Mutating a minibinder against a hemerythrin-like protein

The target was a hemerythrin-like domain-containing protein from Sphingomonas.

Target sequence: MTSSIDTAKNAIEQQHAAIVDCCAMLVSQLRPDVSIEEIGKARMRLAKLLHDNVIAEEAAINGPIRRLPTAKRPLHFVDLGAEAADLRRRYTEHVGLWSIPAISEDREGYAVSVRALVAALSGHLSRKRAALPGWWRAIAHL

Starting binder sequence: DDDDDDDEEEEEEEKKLAKELIEENEEAVLVIKFLLKEAGLDNKEIKELLDEAEKLAKDMEKKKDSANPKKFRKFQKDLYKIIRKIFEKAEEQ

Structure prediction before any mutation:
């Protein structure tokens, strides 16, 4: 029987996979022969995926866990939450810094910036995936 | 005596988390607006939705110190609906 938690778990896992796939696409598009239009589409897709993921995790994970006293919240919830907030600021700064003209003027700088952002986001999702079983267990006991 | 201090700490933490959510929403709107403009997808209808989203996010910022969690969830739900509609309209192009 699929529970409400199992449904949310599957949806969030699919979102994480889609984000990782989109990040790989952004990196693959660092070649000079890739059109500005294709780069723009991939950047827009990532923005949608990140936004949808924030909504889903707030509803299914973060909201429920916040009902626990701070001292009883599961391992890494606070640390990874702070990491996620920092990553969102870095992502916003990355987008604002790298307008299409800026990319055209400094493709190597853009490439360095994209690779750093993608590595940080992928590492974050990997650490969250490792922590999630304990978080789901805490939520199920509510 | 100590009970009063504990209540203040829990209220302060809840307000801090609410402020972080407001910042996340404001940042999301800015990113979406920027990327839509660069892609040439910000037609009149999408610009109007973006203006509505920005106004809502600013209203949430003005009320961050006085709003309760239920009111925050209402604001957040409303903002998410606008953002979803923006993406739907952009994809139709």
């Amino acid at each position: 029987m699929t529970s409400s938690i199992d449904t949310a778990k599957n949806a969030i896992e699919q979102q994480h996979a889609a984000i990782v796939d989109c990040c790989a696409m952004l990196v693959s598009q660092l070649r000079p022969d890739v059109s500005i239009e294709e780069i723009g589409k991939a950047r827009m897709r990532l923005a949608k995926l990140l936004h949808d993921n924030v909504i889903a995790e707030e509803a299914a994970i973060n909201g429920p866990i916040r009902r626990l006293p701070t001292a009883k919240r599961p391992l890494h919830f606070v640390d990874l939450g702070a990491e996620a907030a920092d990553l969102r600021r870095r992502y916003t700064e990355h987008v604002g810094l790298w307008s299409i003209p800026a990319i055209s003027e400094d493709r190597e700088g853009y490439a360095v910036s994209v690779r750093a952002l993608v590595a940080a986001l992928s590492g974050h999702l990997s650490r969250k995936r490792a922590a999630l079983p304990g978080w789901w267990r805490a939520i199920a006991h509510l | 005596d100590d009970d009063d201090d504990d209540d203040e700490e829990e209220e302060e933490e809840e307000k801090k988390l609410a402020k972080e959510l407001i910042e996340e929403n404001e940042e999301a709107v800015l990113v979406i607006k920027f990327l839509l403009k660069e892609a040439g997808l910000d037609n009149k209808e999408i610009k109007e939705l973006l203006d509505e989203a920005e106004k809502l996010a600013k209203d949430m910022e003005k009320k961050k110190d006085s709003a309760n969690p239920k009111k925050f969830r209402k604001f957040q739900k409303d903002l998410y609906k606008i953002i979803r509609k923006i993406f739907e309209k952009a994809e139709e192009q």

All structures and binding effects described here were predicted by computation, and none was measured.

The first step, E27W, gave a far poorer predicted binder than the starting design. On the binder's first helix, Glu27 had rested against target Arg89 and Thr92, whereas tryptophan kept only Thr92. A bulky ring probably suited this arginine-lined patch less than a flexible polar side chain.

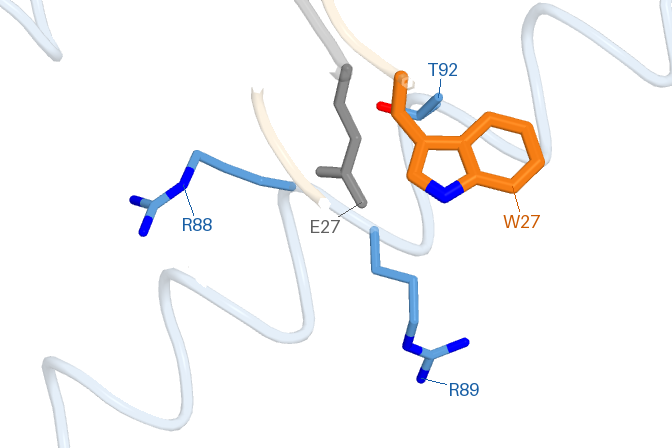
E27W beside target Arg88, Arg89 and Thr92, with the old side chain gray, the new one orange and target residues blue. Throughout, dashed lines are the polar contacts of just the one model drawn; a bond that most other predictions lack is treated as absent in the text.

E38F+F87H underperformed the starting design in silico by a wide margin. Binder Glu38, on the first helix, had formed a salt bridge with target Arg43, touched Ser99 and Ile100, and hydrogen-bonded to the Ile100 backbone. Binder Phe87, on the third helix, had lain against target Lys48 and His51. The variant could not be placed reliably, so its contacts were unknown, and neither mutation could be blamed alone.

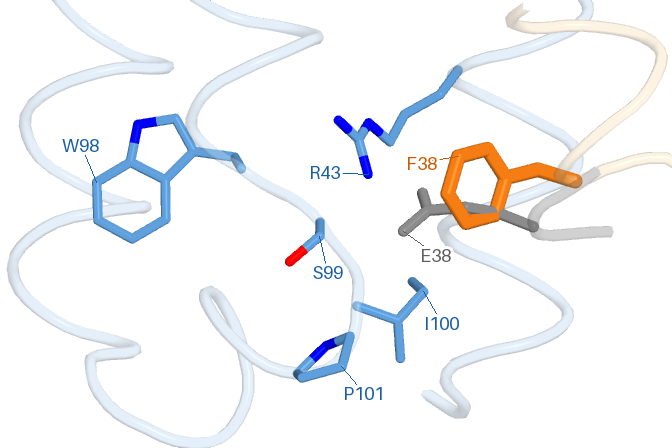
E38F, overlaid on the earlier design's pose, near target Arg43, Ser99 and Ile100.

With E38H+E91D, the design became less likely to bind, by the model. Binder His38 touched only target Ser99, giving up the salt bridge and backbone hydrogen bond, while Asp91 on the third helix lost a marginal contact with target Lys48. Several other first-helix contacts shifted too. Removing the acid at position 38 was a plausible cause, though not an isolated one.

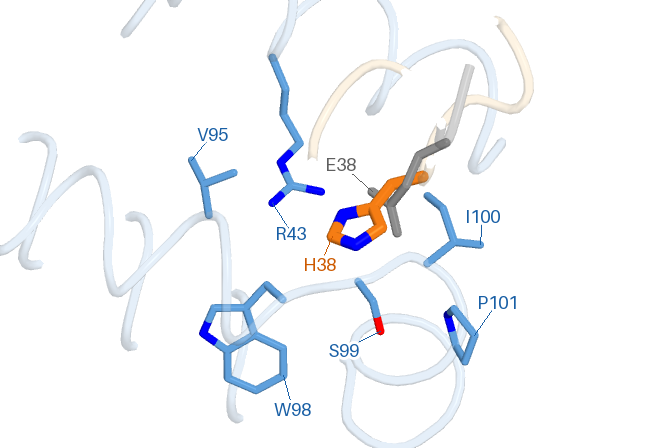
E38H with target Arg43, Ser99 and Ile100.

F87L on its own was predicted to be harmful. Leucine still reached target Lys48 but no longer His51, suggesting that the broad phenylalanine ring was useful for spanning both.

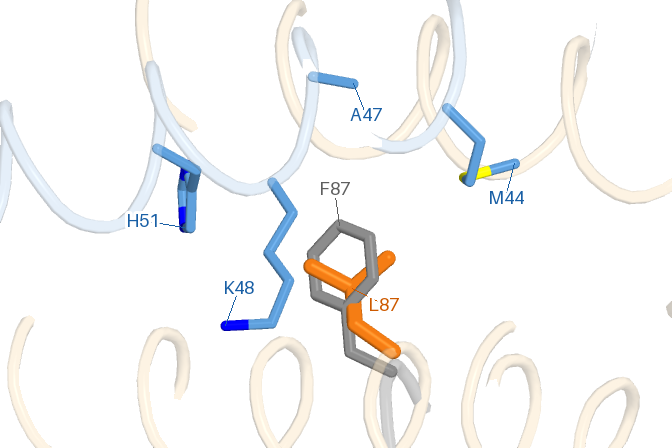
F87L facing target Met44, Ala47, Lys48 and His51.

The predicted effect of F34M was neutral, and the starting design was retained. Methionine at this first-helix position kept the contact with target Val95 and exchanged Ser99 for Gly96. A flexible hydrophobic side chain apparently served as well as the ring.

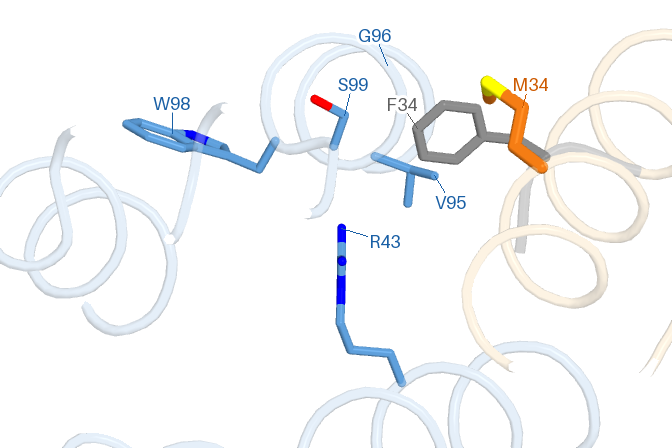
F34M near target Val95, Gly96 and Ser99.

Next came E38L+F87E, whose predicted effect was strongly negative. No dependable bound arrangement emerged, leaving only chemistry to reason from. Leucine could not pair with target Arg43 as Glu38 had, and glutamate put a charge where the binder's ring had covered target Lys48 and His51. Either change might have contributed.

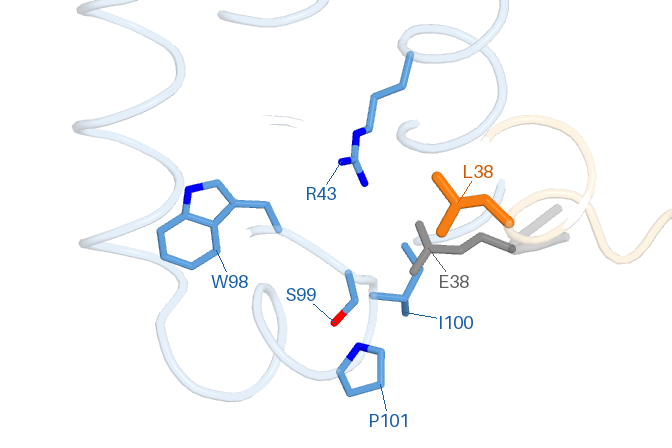
E38L, superimposed on the earlier design's pose, with target Arg43, Ser99 and Ile100.

E38D outperformed the starting design in silico and was carried forward as the best design so far. Aspartate preserved the salt bridge to target Arg43, the contacts with Ser99 and Ile100, and the backbone hydrogen bond. Elsewhere, binder Phe87 gained target Ala47, and binder Phe34 traded target Ser99 for Gly96. The same charge on a shorter side chain may have let the binder settle more snugly.

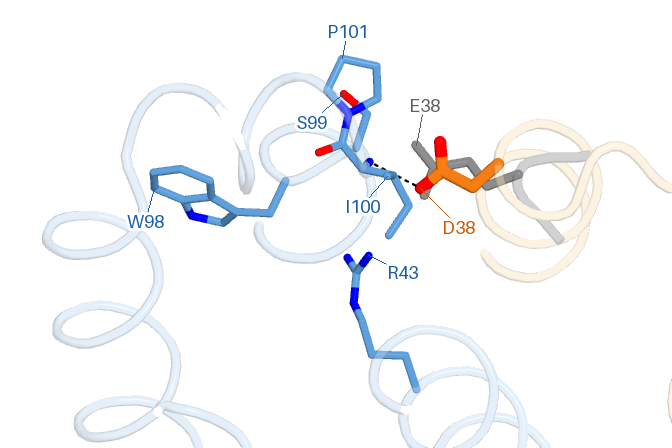
E38D alongside target Arg43, Ser99 and Ile100.

Built on that design, E27V+L35I was far less likely to bind, by the model. Binder Glu27 had by then been forming a salt bridge with target Arg88 and touching Thr92, while Leu35 on the same binder helix sat among target Arg43, Met44 and Val95. The variant's placement was too uncertain to assign contacts. Both new residues branch close to the backbone, which helices tend to disfavor, so shape as well as lost polarity could have mattered.

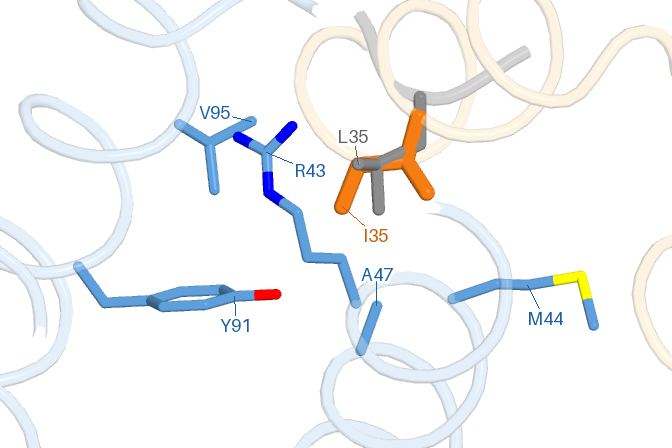
L35I among target Arg43, Met44, Tyr91 and Val95.

E24Q+E27I was predicted to be very harmful relative to the best design so far. Both first-helix glutamates had formed salt bridges with target Arg88, and both bridges disappeared, although binder Gln24 still touched that arginine and Ile27 touched target Thr92. Binder Phe87 also lost target His51. Relieving the close approach between binder Glu24 and the similarly charged target Glu58 evidently did not compensate.

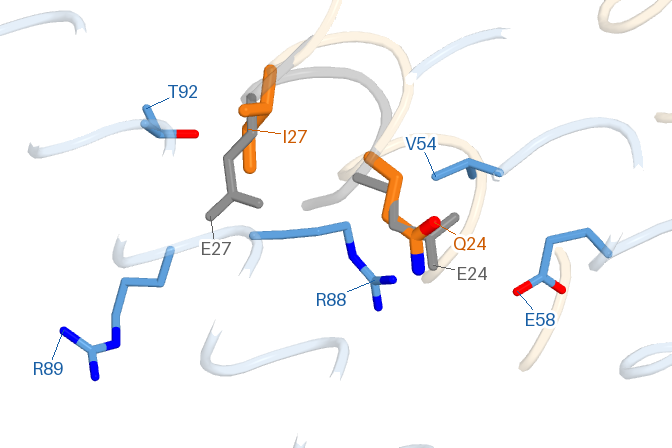
E24Q+E27I with target Glu58, Arg88, Arg89 and Thr92.

L79V+R84S produced a better predicted binder, and both third-helix mutations joined E38D in the best design so far. Position 79 had no lasting target contact before or after. Binder Arg84 had only grazed target Asp52, whereas Ser84 hydrogen-bonded to target His51. Binder Tyr80 gained a backbone hydrogen bond with that histidine too, and binder Arg73 came against target Arg66 despite their like charges, while binder Val31 lost target Val95. The small hydroxyl side chain may have fitted better beside His51, but an indirect contribution from Val79 could not be excluded.

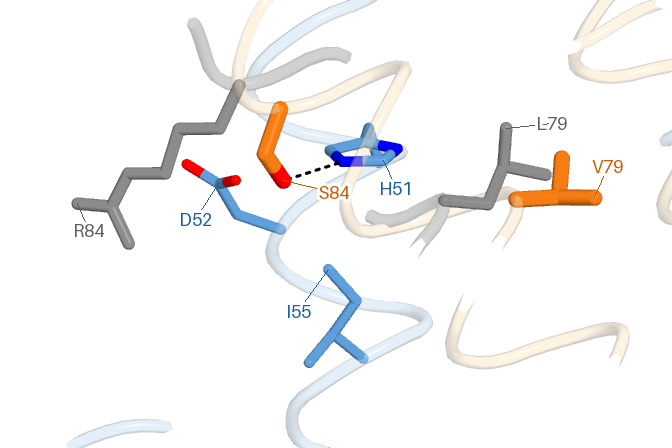
L79V+R84S with target His51, Asp52 and Ile55.

A18K was predicted to be harmless but offered no gain, and it was not kept. Neither alanine nor lysine at this first-helix position engaged the target steadily, so the added charge presumably found no partner there.

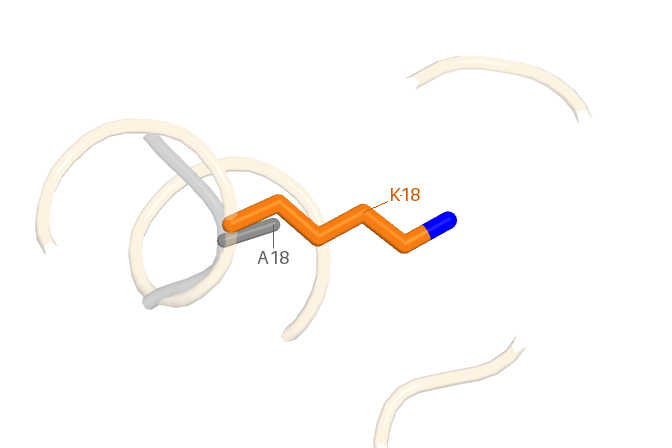
A18K, with no target residue close enough to draw.

In the following step, E13F+L36W underperformed the best design so far in silico. On the first helix, Phe13 lost the faint contact that Glu13 had with target Thr70, while Trp36 pressed against target Met44, which Leu36 had only brushed. These contacts did not explain the decline.

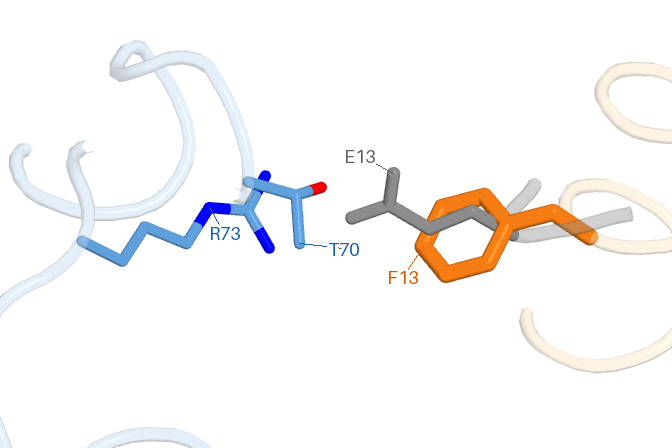
E13F near target Thr70 and Arg73.

F87V had a negative predicted effect. The binder's ring had come to span target Met44, Ala47, Lys48 and His51, but valine reached only Met44 and Lys48. Among other shifts, the backbone hydrogen bond between binder Tyr80 and target His51 vanished. As with leucine, a smaller aliphatic side chain seemed unable to cover this surface.

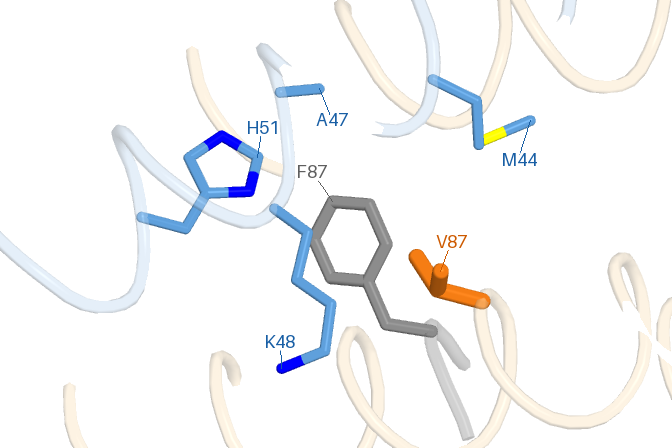
F87V opposite target Met44, Ala47, Lys48 and His51.

E27Q left the design about as likely to bind, by the model, and Glu27 stayed. Glutamine gave up the salt bridge but lay against target Arg88, Arg89 and Thr92. Set beside the tryptophan result, and more tentatively the pairs containing valine or isoleucine, this suggested that a slender polar side chain mattered more here than the charge itself.

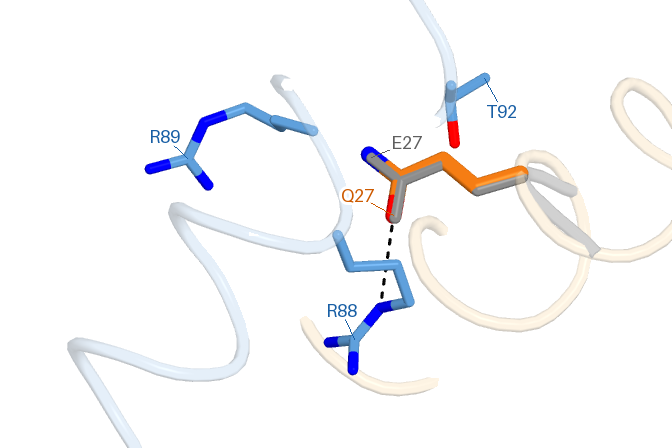
E27Q next to target Arg88, Arg89 and Thr92.

D2S made no appreciable difference to predicted binding and was set aside. Near the binder's amino terminus, neither residue held a contact with the target.

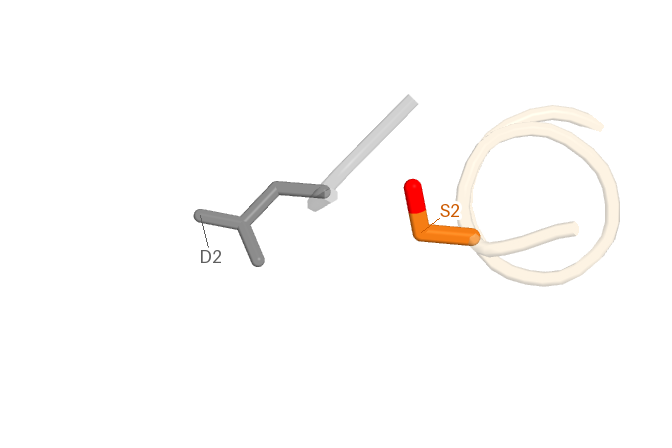
D2S, with the old binder laid onto the new pose and no target residue near enough to show.

L30S performed on a par with the best design so far in silico and was not adopted. Leu30 on the first helix had leaned on target Thr92, which serine scarcely reached, and binder Glu27 lost target Arg89. Those contacts appeared to be dispensable.

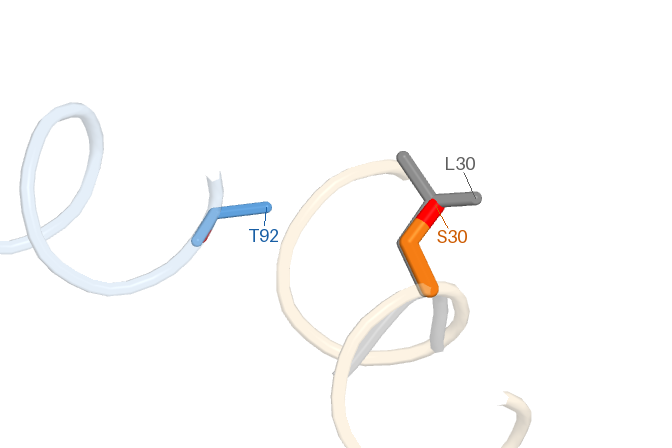
L30S beside target Thr92.

D5M+Y80L yielded a comparable predicted binder and was not carried forward. Binder position 5 remained off the interface. Leu80 lost target Val54 but retained His51 and Ile55, along with the backbone hydrogen bond, which did not require the tyrosine ring.

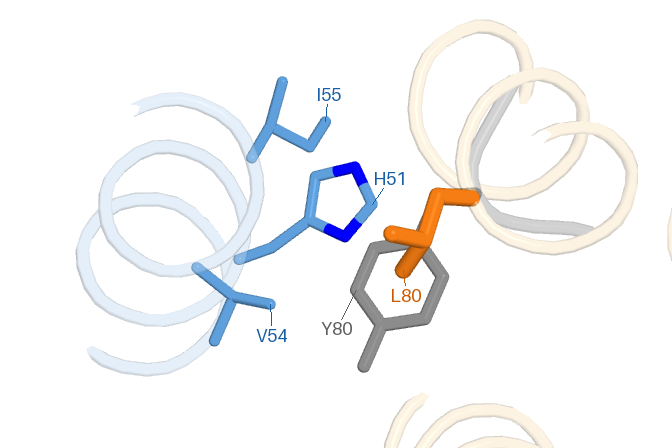
Y80L against target His51, Val54 and Ile55.

The best design overall carried E38D+L79V+R84S. It was a far better predicted binder than the starting design, with a confidently modelled interface.

Final binder sequence: DDDDDDDEEEEEEEKKLAKELIEENEEAVLVIKFLLKDAGLDNKEIKELLDEAEKLAKDMEKKKDSANPKKFRKFQKDVYKIISKIFEKAEEQ

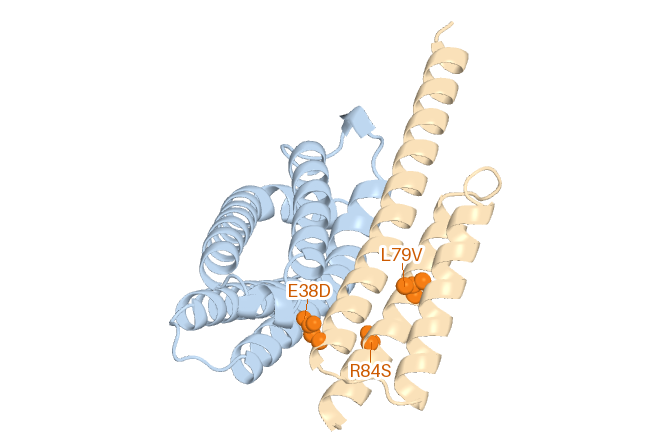
The whole final complex, with the target pale blue, the binder pale orange and the side chains changed by E38D+L79V+R84S as orange spheres.

For this target, the predictions favored an interface shared between the binder's first and third helices. On the first, they favored an acid at position 38, preferably aspartate, beside target Ser99 and the Ile100 backbone, although its salt bridge to Arg43 was absent from the final model. Binder Glu23, Glu24 and Glu27 faced target Arg88 and Arg89, with glutamine acceptable at 27. Between these polar sites, hydrophobic binder residues 31, 34 and 35 covered the surface around target Met44, Tyr91 and Val95, and methionine sufficed at 34.

On the third helix, the predictions favored surrounding target His51 with phenylalanine at 87, isoleucine at 83, tyrosine or leucine at 80, and a hydrogen-bonding serine at 84, tested only together with Val79. They disfavored smaller aliphatic residues at 87 and tryptophan at 27. Paired mutations also cautioned against removing the acid at 38, placing branched hydrophobic residues at 27, or neutralizing 24 and 27 together.